Designing a nanobody against a phosphoribosylaminoimidazole carboxylase domain

This site poses a mixed chemical problem. Three lysines and an arginine sit in loops, along with two tyrosines, a serine and a methionine, while strands contribute an asparagine and a leucine. A binder must accommodate positive charges, polar groups and nonpolar surface together. The target is a phosphoribosylaminoimidazole carboxylase C-terminal domain-containing protein from a Flavobacteriales bacterium.

Target sequence: MLNLLGEEGFTGAVKYEGIAEVLARKGVTIHLYGKADTKSYRKMGHVTIVSDTLEDAKDVALQIKKELKVKA

Starting nanobody: EVQLVESGGGLVQAGGSLRLSCAASGSTVSSNETGWYRQAPGKQRVVVASIYSDGEAYYSNSVKGRFTISRDNAKNTVYLQMNSLKPEDTAVYYCWLDEPSGSEYWGQGTQVTVSS

Structure prediction before any mutation:
């Protein structure tokens, strides 16, 4: 499970980047909590990853961290 | 009604330690993100440390290695252990609880003063 955290330096009405790209991946579910505003490191949701191996899940998690951003 | 009550603040010499406590009622610390913010005179309130429902913790760069956030789920209490305190740690420290719904709650604050 990957915590979806507000990007440091962004405060205000939330804007998600990379949702479509991440949802295109098999075995990935995004859970958004519906909070209207973000701030640095606020938990805004989480991502679950189901893969054949732990190593595959770690690689997907690293890629999701690059693609999925919580900004304002 | 959710209430957060901070304690443990005070005056301490540089290099010293303090432990802050935040007793919660009306909501549970184990199910929510909880944390500590601080506000120095004339500054914005900024995050110091957070602990998420899964037990993972975040620390701001200014406190990494010196401060430890923890919780006692049975007492519904969040702690901040502050070691190697510096004068720049002087601030009012606020407990914060954030429910997944987006409802935020704040304590009244507790003063920490670090003298050189």
């Amino acid at each position: 499970m990957l915590n979806l955290l507000g990007e440091e330096g962004f405060t205000g009405a939330v804007k998600y980047e990379g949702i479509a790209e991440v949802l295109a991946r098999k075995g990935v579910t995004i859970h958004l909590y519906g909070k209207a505003d973000t701030k640095s490191y606020r938990k805004m949701g989480h991502v679950t990853i189901v893969s054949d191996t732990l190593e595959d899940a770690k690689d997907v998690a690293l890629q999701i961290k690059k693609e999925l951003k919580v900004k304002a | 009604e959710v209430q957060l009550v901070e304690s443990g603040g005070g005056l301490v010499q540089a290099g010293g330690s303090l432990r802050l406590s935040c007793a919660a009622s009306g909501s549970t610390v184990s199910s929510n993100e909880t944390g500590w913010y601080r506000q120095a005179p004339g500054k914005q309130r900024v995050v110091v440390a957070s602990i998420y429902s899964d037990g993972e913790a975040y620390y701001s760069n200014s406190v990494k290695g010196r401060f430890t956030i923890s919780r006692d789920n049975a007492k519904n209490t969040v702690y901040l252990q502050m070691n190697s305190l510096k004068p720049e740690d002087t601030a009012v420290y606020y407990c914060w609880l954030d429910e997944p719904s987006g409802s935020e709650y704040w304590g009244q604050g507790t003063q920490v003063t670090v003298s050189s």

All structures and binding changes described here are a computational model's predictions, not experimental observations. Numbering runs sequentially along each chain, without an antibody scheme. Every edit is made to the nanobody, whose binding loops are CDR1, CDR2 and CDR3, and each design is built on and compared with the best design so far.

1. Problem: Should Ser50 to Leu with Pro100 to Ser be considered a gain-of-binding variant? Solution: Yes, a large gain is predicted. In CDR2, Ser50 has no steady contact, whereas Leu50 rests against target Tyr41. In CDR3, Pro100 only grazes target Tyr33 and Lys35, while Ser100 settles against that tyrosine. Better coverage of the two aromatic rings may explain the gain, though neither edit is tested alone. Both are carried forward.

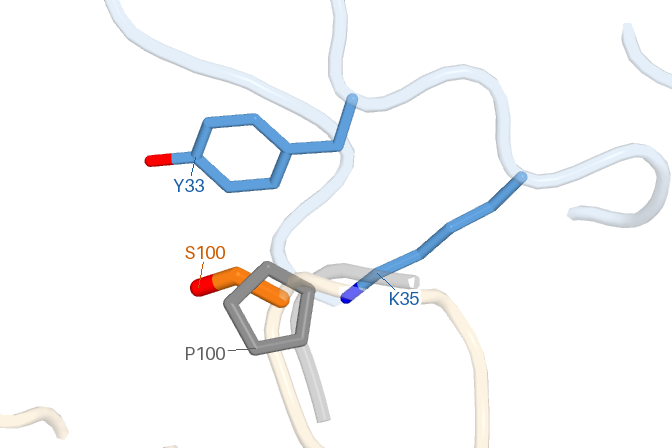
Pro100 to Ser near target Tyr33 and Lys35, with the old side chain gray, the new one orange and target residues blue. Each close-up shows one of several predicted models, with close polar atoms joined by dashes; the text follows the consensus of the predictions, so the two can differ.

2. Problem: Characterise the binding outcome of Glu33 to Gln with Asp98 to Phe. Solution: Predicted binding is impaired. Glu33 in CDR1 hydrogen-bonds to the backbone of target Lys43, and Asp98 in CDR3 forms salt bridges with target Lys35 and Arg42. The variant docks differently, with Gln33 on target Lys15 and Tyr16, and Phe98 on target Tyr16, Ile19 and Leu32. Removing two negative charges plausibly loosens the hold on the basic loops. Neither edit is kept.

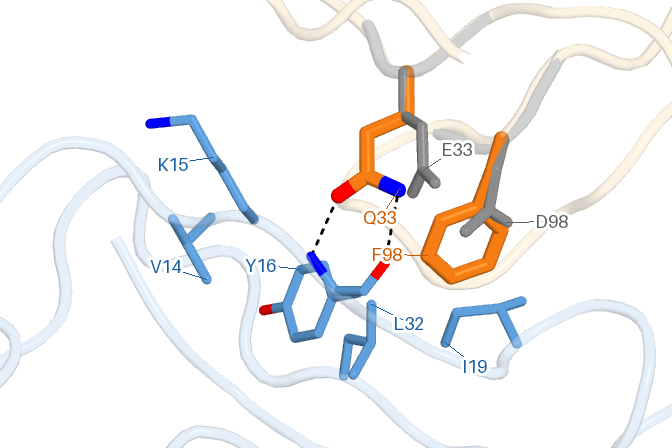
Asp98 to Phe and Glu33 to Gln near target Lys15, Tyr16, Ile19 and Leu32, with the old binder laid onto the new pose.

3. Problem: Label Leu50 to Gln, Glu56 to Gln and Tyr58 to Val, together, as gain, loss or neutral. Solution: A large predicted loss. CDR2 positions 50 and 58 still touch target Tyr41, now joined by binder Val47, but position 56 loses its hydrogen bond to target Asn3. That loss, with a more polar and smaller cover for the tyrosine, may be responsible. The edits are dropped.

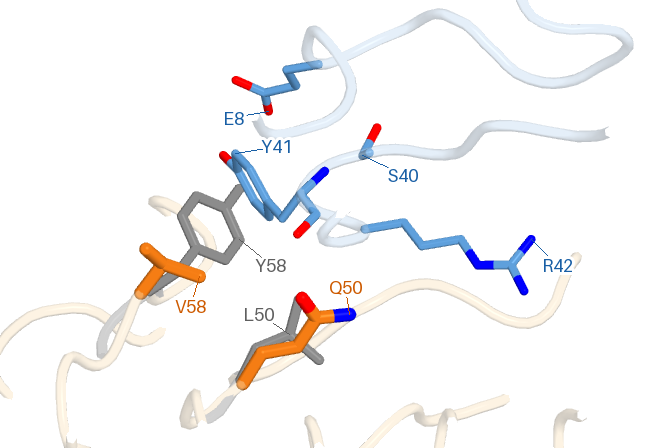
Leu50 to Gln and Tyr58 to Val near target Glu8, Ser40, Tyr41 and Arg42.

4. Problem: Is the variant with Tyr52 to Val, Trp96 to Met and Glu104 to Trp a stronger binder? Solution: No, it is predicted to be far weaker. Beforehand, Tyr52 in CDR2 lies against target Leu5 and Lys43. In CDR3, Trp96 rests on target Lys39 and Arg42, and Glu104 pairs with that lysine. The variant cannot be placed reliably, so disruption of this aromatic and acidic grip is only an inference. Design 1 stays.

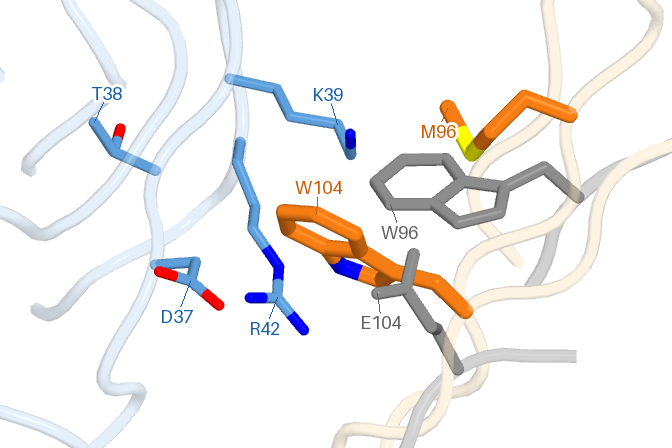
Glu104 to Trp and Trp96 to Met near target Asp37, Thr38, Lys39 and Arg42.

5. Problem: Should Glu33 to Gln, Tyr52 to Thr and Tyr58 to Arg together count as a gain of binding? Solution: Yes, the variant gains predicted binding. Gln33 keeps the backbone hydrogen bond to target Lys43 and adds one to the backbone of target Tyr41, previously Tyr52's partner. An amide can donate hydrogen bonds as well as accept them, which may suit this backbone. The smaller Thr52 still touches target Lys43, while Arg58 retains target Tyr41 and takes over the contact with target Leu5. All three edits are carried forward.

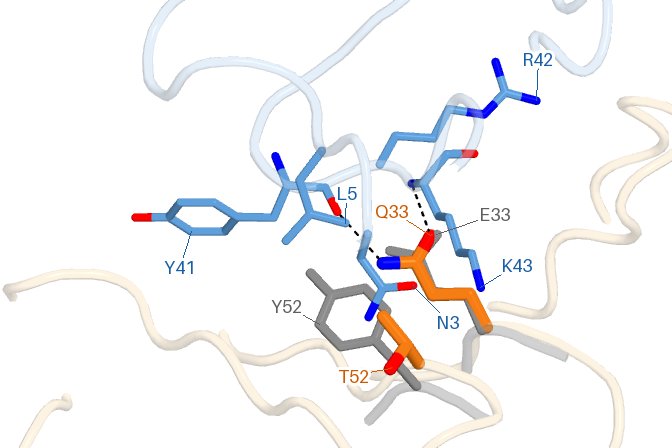
Glu33 to Gln and Tyr52 to Thr near target Asn3, Leu5, Tyr41, Arg42 and Lys43.

6. Problem: Characterise the binding outcome of Ser53 to Thr with Asp54 to Glu. Solution: Modelled binding is impaired. In CDR2, Thr53 gains a hydrogen bond to target Lys43, and Glu54 adds a salt bridge to it while retaining target Met1 and Asn3. However, binder Thr52 leaves that lysine and binder Trp96 leaves target Lys39. The larger side chains may make their new bonds at the expense of packing. Neither is kept.

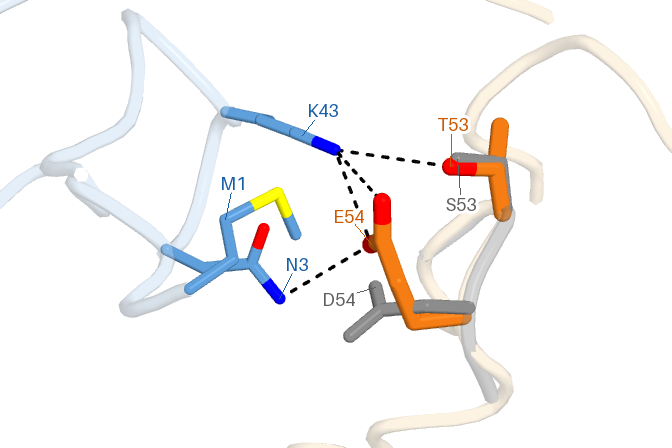
Asp54 to Glu and Ser53 to Thr near target Met1, Asn3 and Lys43.

7. Problem: Label Ser53 to Asp with Ala57 to Ile as gain, loss or neutral. Solution: A predicted gain. Ser53 only brushes target Lys43, whereas Asp53 forms a salt bridge with it, as binder Asp54 now does too. Position 57 has no steady target contact before or after. Charge pairing is the likelier explanation, although an indirect effect of Ile57 cannot be excluded. Both edits are carried forward.

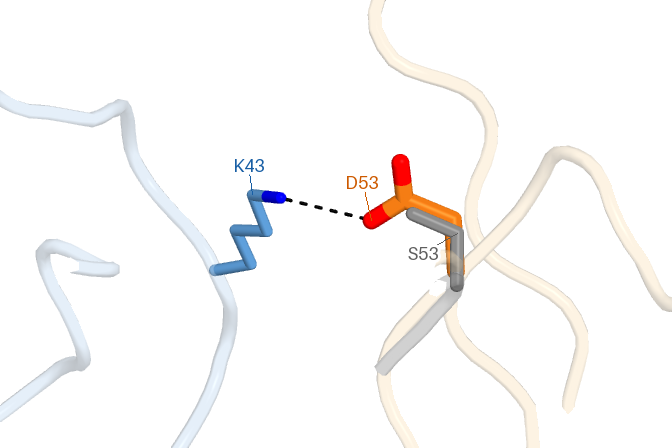
Ser53 to Asp near target Lys43.

8. Problem: Do Asp54 to Ile, Asp98 to Tyr and Ser100 to Phe make a stronger binder? Solution: No, a far weaker one is expected. The two aspartates supply salt bridges to target Lys43, Lys35 and Arg42, while Ser100 makes only glancing contact. Bulky, uncharged replacements cannot supply those bridges, a plausible cause, though the variant has no dependable modelled position. Design 7 remains the best design so far.

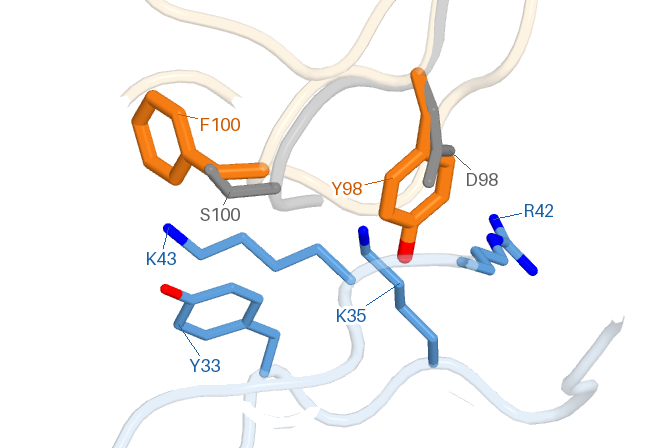
Asp98 to Tyr and Ser100 to Phe near target Tyr33, Lys35, Arg42 and Lys43, with the variant laid onto the earlier pose.

9. Problem: Should Thr52 to Ile, Tyr59 to Met and Gly102 to Arg be considered a gain-of-binding combination? Solution: No, predicted binding falls sharply. Ile52 gives up packing against target Lys43, and Met59 loses a faint contact with target Tyr41. In CDR3, Arg102 lacks glycine's backbone hydrogen bond to target Arg42 and brings positive charge near target Lys35. Binder Asp54 also loses its contacts, suggesting that both loops are disturbed. The edits are discarded.

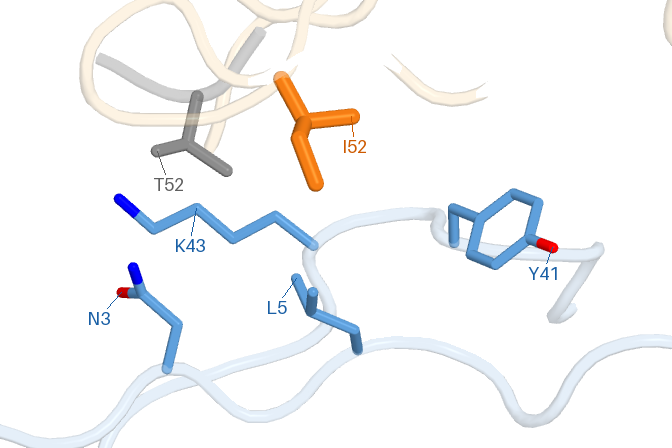
Thr52 to Ile near target Asn3, Leu5, Tyr41 and Lys43.

10. Problem: Characterise the binding outcome of Asp54 to His with Glu56 to Ser. Solution: Predicted binding is greatly impaired. Both acids hydrogen-bond to target Asn3, and Asp54 also engages target Met1 and Lys43. His54 merely skims the asparagine, and the short Ser56 has no steady partner. Binder Val47, Thr52 and Arg58 lose contacts too, so the acids may help seat CDR2. Neither edit is kept.

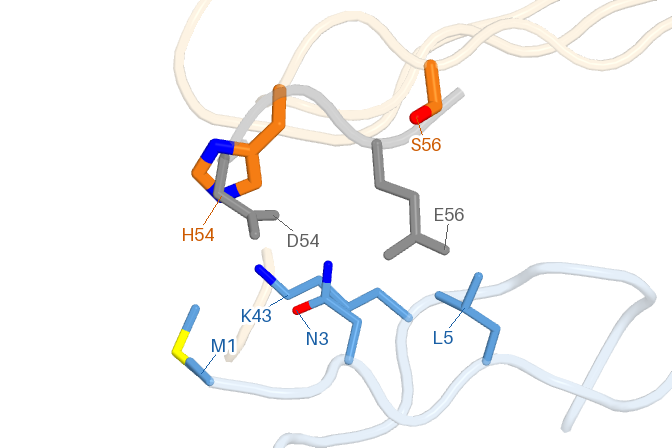
Asp54 to His and Glu56 to Ser near target Met1, Asn3, Leu5 and Lys43.

11. Problem: Label Gln33 to Asp, Glu56 to Asp and Arg58 to Tyr, together, as gain, loss or neutral. Solution: A large computed loss. Asp33 trades glutamine's two hydrogen bonds to the target backbone for a salt bridge with target Lys43, while binder Asp54 loses its own bridge. Asp56 scarcely reaches target Asn3, though Tyr58 preserves contact with target Leu5 and Tyr41. The shorter side chains may lack the necessary reach. Design 7 stays.

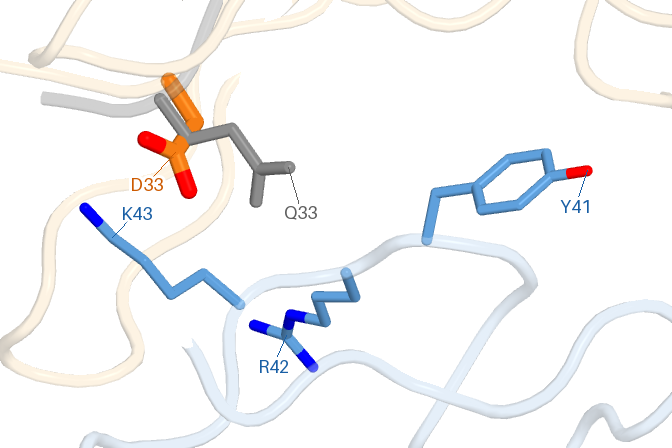
Gln33 to Asp near target Tyr41, Arg42 and Lys43.

12. Problem: Is the variant with Asp54 to Tyr, Arg58 to Phe and Ser100 to Thr a stronger binder? Solution: No, it is modelled as far weaker. Tyr54 still touches target Met1 but forfeits the bonds to target Asn3 and Lys43. Phe58 keeps arginine's partners and Thr100 settles on target Tyr33, while binder Val47, Thr52 and Trp96 lose contacts. Added nonpolar surface apparently cannot compensate. The edits are dropped.

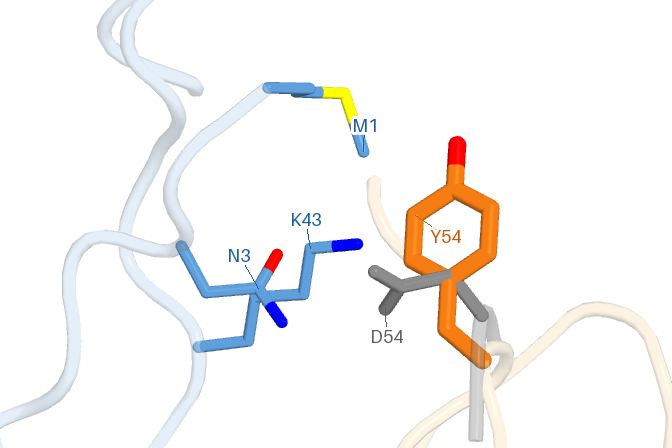
Asp54 to Tyr near target Met1, Asn3 and Lys43.

13. Problem: Should Thr52 to Trp with Arg58 to Phe be considered a gain-of-binding variant? Solution: No, a large loss is predicted. Trp52 extends threonine's contact with target Lys43 to target Leu5 and Tyr41, but position 58 loses that leucine. Binder Gln33, Val47 and Asp54 each lose a packing contact, so the large indole ring may crowd its neighbours. Neither edit is kept.

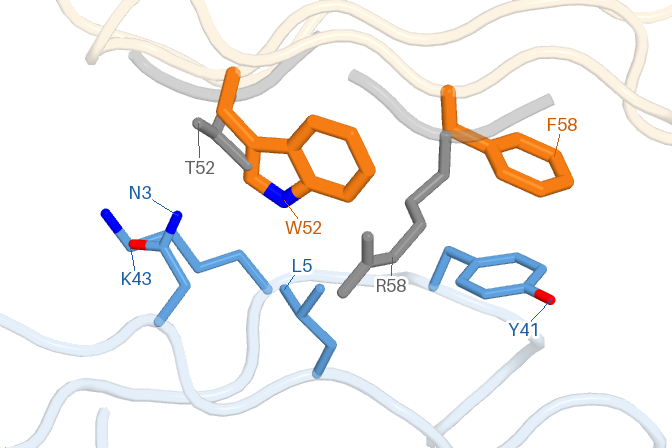
Thr52 to Trp and Arg58 to Phe near target Asn3, Leu5, Tyr41 and Lys43.

14. Problem: Characterise the binding outcome of Asp54 to Gln with Gly102 to Asp. Solution: Computed binding is greatly impaired. Neutral Gln54 retains target Met1 and Asn3 but loses the salt bridge to target Lys43. Asp102 touches target Lys35, bonds to the backbone of target Ala36 and pairs with target Arg42, while binder Glu104 loses that arginine. The new acid may simply displace an existing partner. Both edits are discarded.

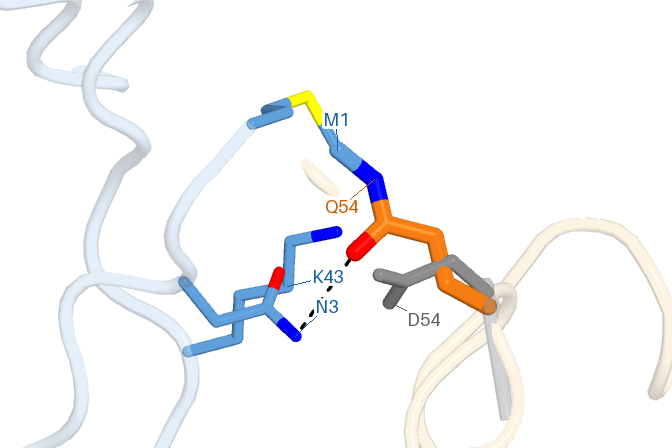
Asp54 to Gln near target Met1, Asn3 and Lys43.

15. Problem: Label Glu56 to Asp with Gly102 to Tyr as gain, loss or neutral. Solution: A predicted loss. Here Asp56 keeps the hydrogen bond to target Asn3. Tyr102 loses glycine's backbone bond to target Arg42, and binder Asp98 and Glu104 also lose contacts with that arginine. A poorer CDR3 fit seems the likelier cause. Design 7 stays.

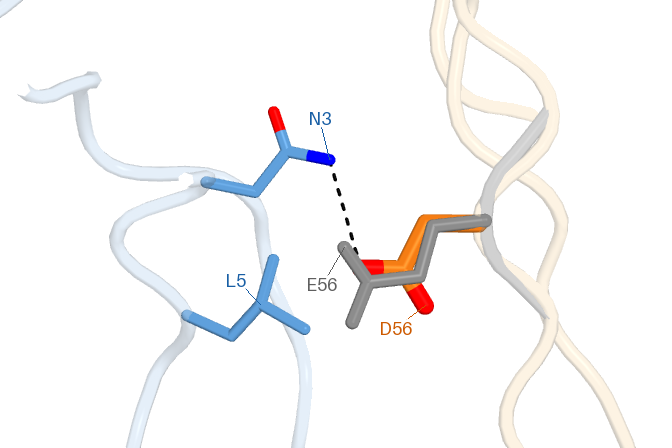
Glu56 to Asp near target Asn3 and Leu5.

16. Problem: Do Gln33 to Glu, Glu56 to Leu and Gly102 to Gln make a stronger binder? Solution: No, predicted binding is far weaker. Each position loses a hydrogen bond: 33 to the backbone of target Tyr41, 56 to target Asn3, and 102 to target Arg42. Leu56 still touches the asparagine, but its side chain cannot bond to an amide. These losses probably add up, and none of the edits is kept.

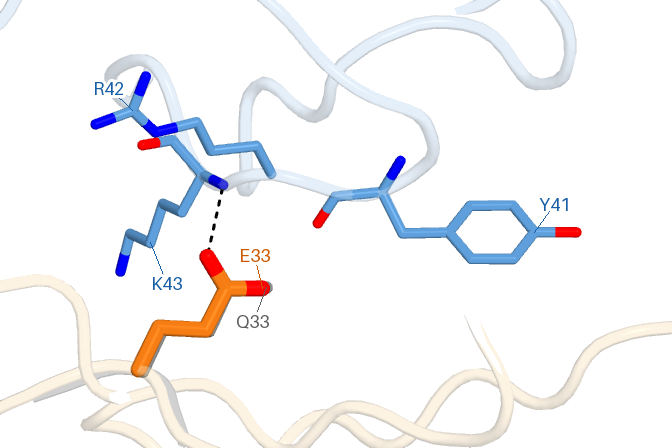
Gln33 to Glu near target Tyr41, Arg42 and Lys43.

17. Problem: Should Arg58 to Met, Tyr59 to Ser and Asp98 to Glu together count as a gain of binding? Solution: No, expected binding drops steeply. Met58 and Glu98 preserve their predecessors' contacts, and the Ser59 backbone gains a hydrogen bond to target Tyr41. Binder Trp96 and Glu104 stop packing against target Arg42, perhaps because the longer acid shifts it, but the contacts do not fully explain so large a loss. The edits are dropped.

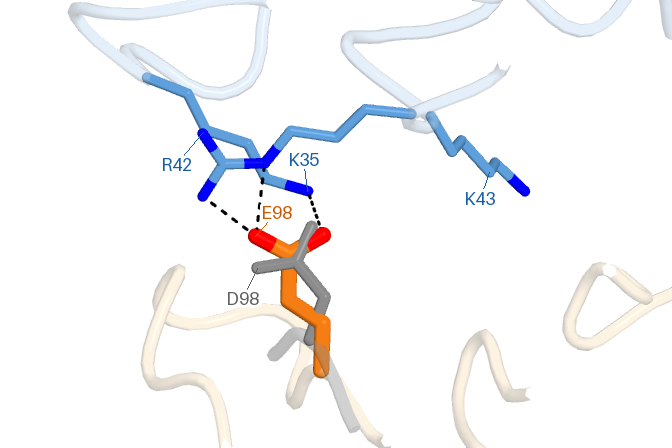
Asp98 to Glu near target Lys35, Arg42 and Lys43.

18. Problem: Characterise the binding outcome of Gln33 to Asp with Asp54 to Gln. Solution: Predicted binding is greatly impaired. The swap preserves net charge but removes the amide that bonds to the target backbone and an acid that pairs with target Lys43. No reliable arrangement emerges, so the new contacts are unknown. The placement of each group appears to matter, and neither edit is kept.

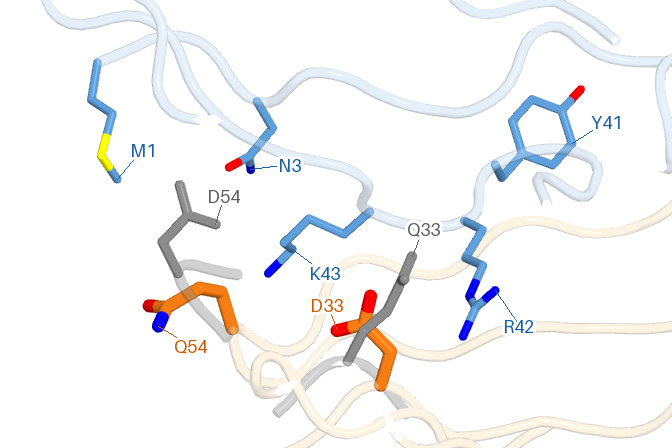
Gln33 to Asp and Asp54 to Gln near target Met1, Asn3, Tyr41, Arg42 and Lys43.

Design 7 is the best overall, with a confidently modelled interface and far better predicted binding than the start. Its new residues are Gln33, Leu50, Thr52, Asp53, Ile57, Arg58 and Ser100.

Final nanobody: EVQLVESGGGLVQAGGSLRLSCAASGSTVSSNQTGWYRQAPGKQRVVVALITDDGEIRYSNSVKGRFTISRDNAKNTVYLQMNSLKPEDTAVYYCWLDESSGSEYWGQGTQVTVSS

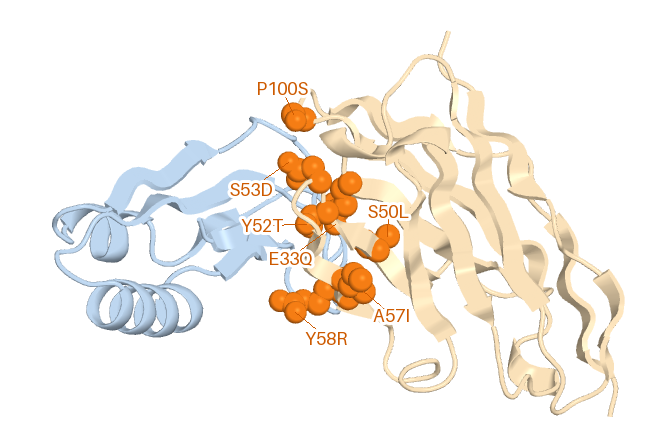
The final complex, with the target pale blue, the binder pale orange and side chains that differ from the start as orange spheres.

Against this target, the predictions favor precisely placed acids: binder Asp53 and Asp54 for target Lys43, binder Asp98 for target Lys35 and Arg42, and binder Glu104 for target Lys39 and Arg42. They also favor hydrogen bonds from an amide at binder position 33 to the target backbone, from binder Asp54 and Glu56 to target Asn3, and from the backbone of binder Gly102 to target Arg42. Packing completes the interface. Binder Val47, Leu50 and the long Arg58 cover target Tyr41, the small binder Thr52 meets target Lys43, and the aromatic binder Tyr37 and Trp96 meet target Lys39.

The predictions disfavor replacing binder Asp54 or Asp98, even with glutamate, adding a side chain at 102, shortening 33 to aspartate, or exchanging Thr52 for a larger hydrophobic residue. Because every design combines edits, these preferences are inferences. The recurring pattern is that a new contact offers little predicted benefit when it dislodges several existing ones.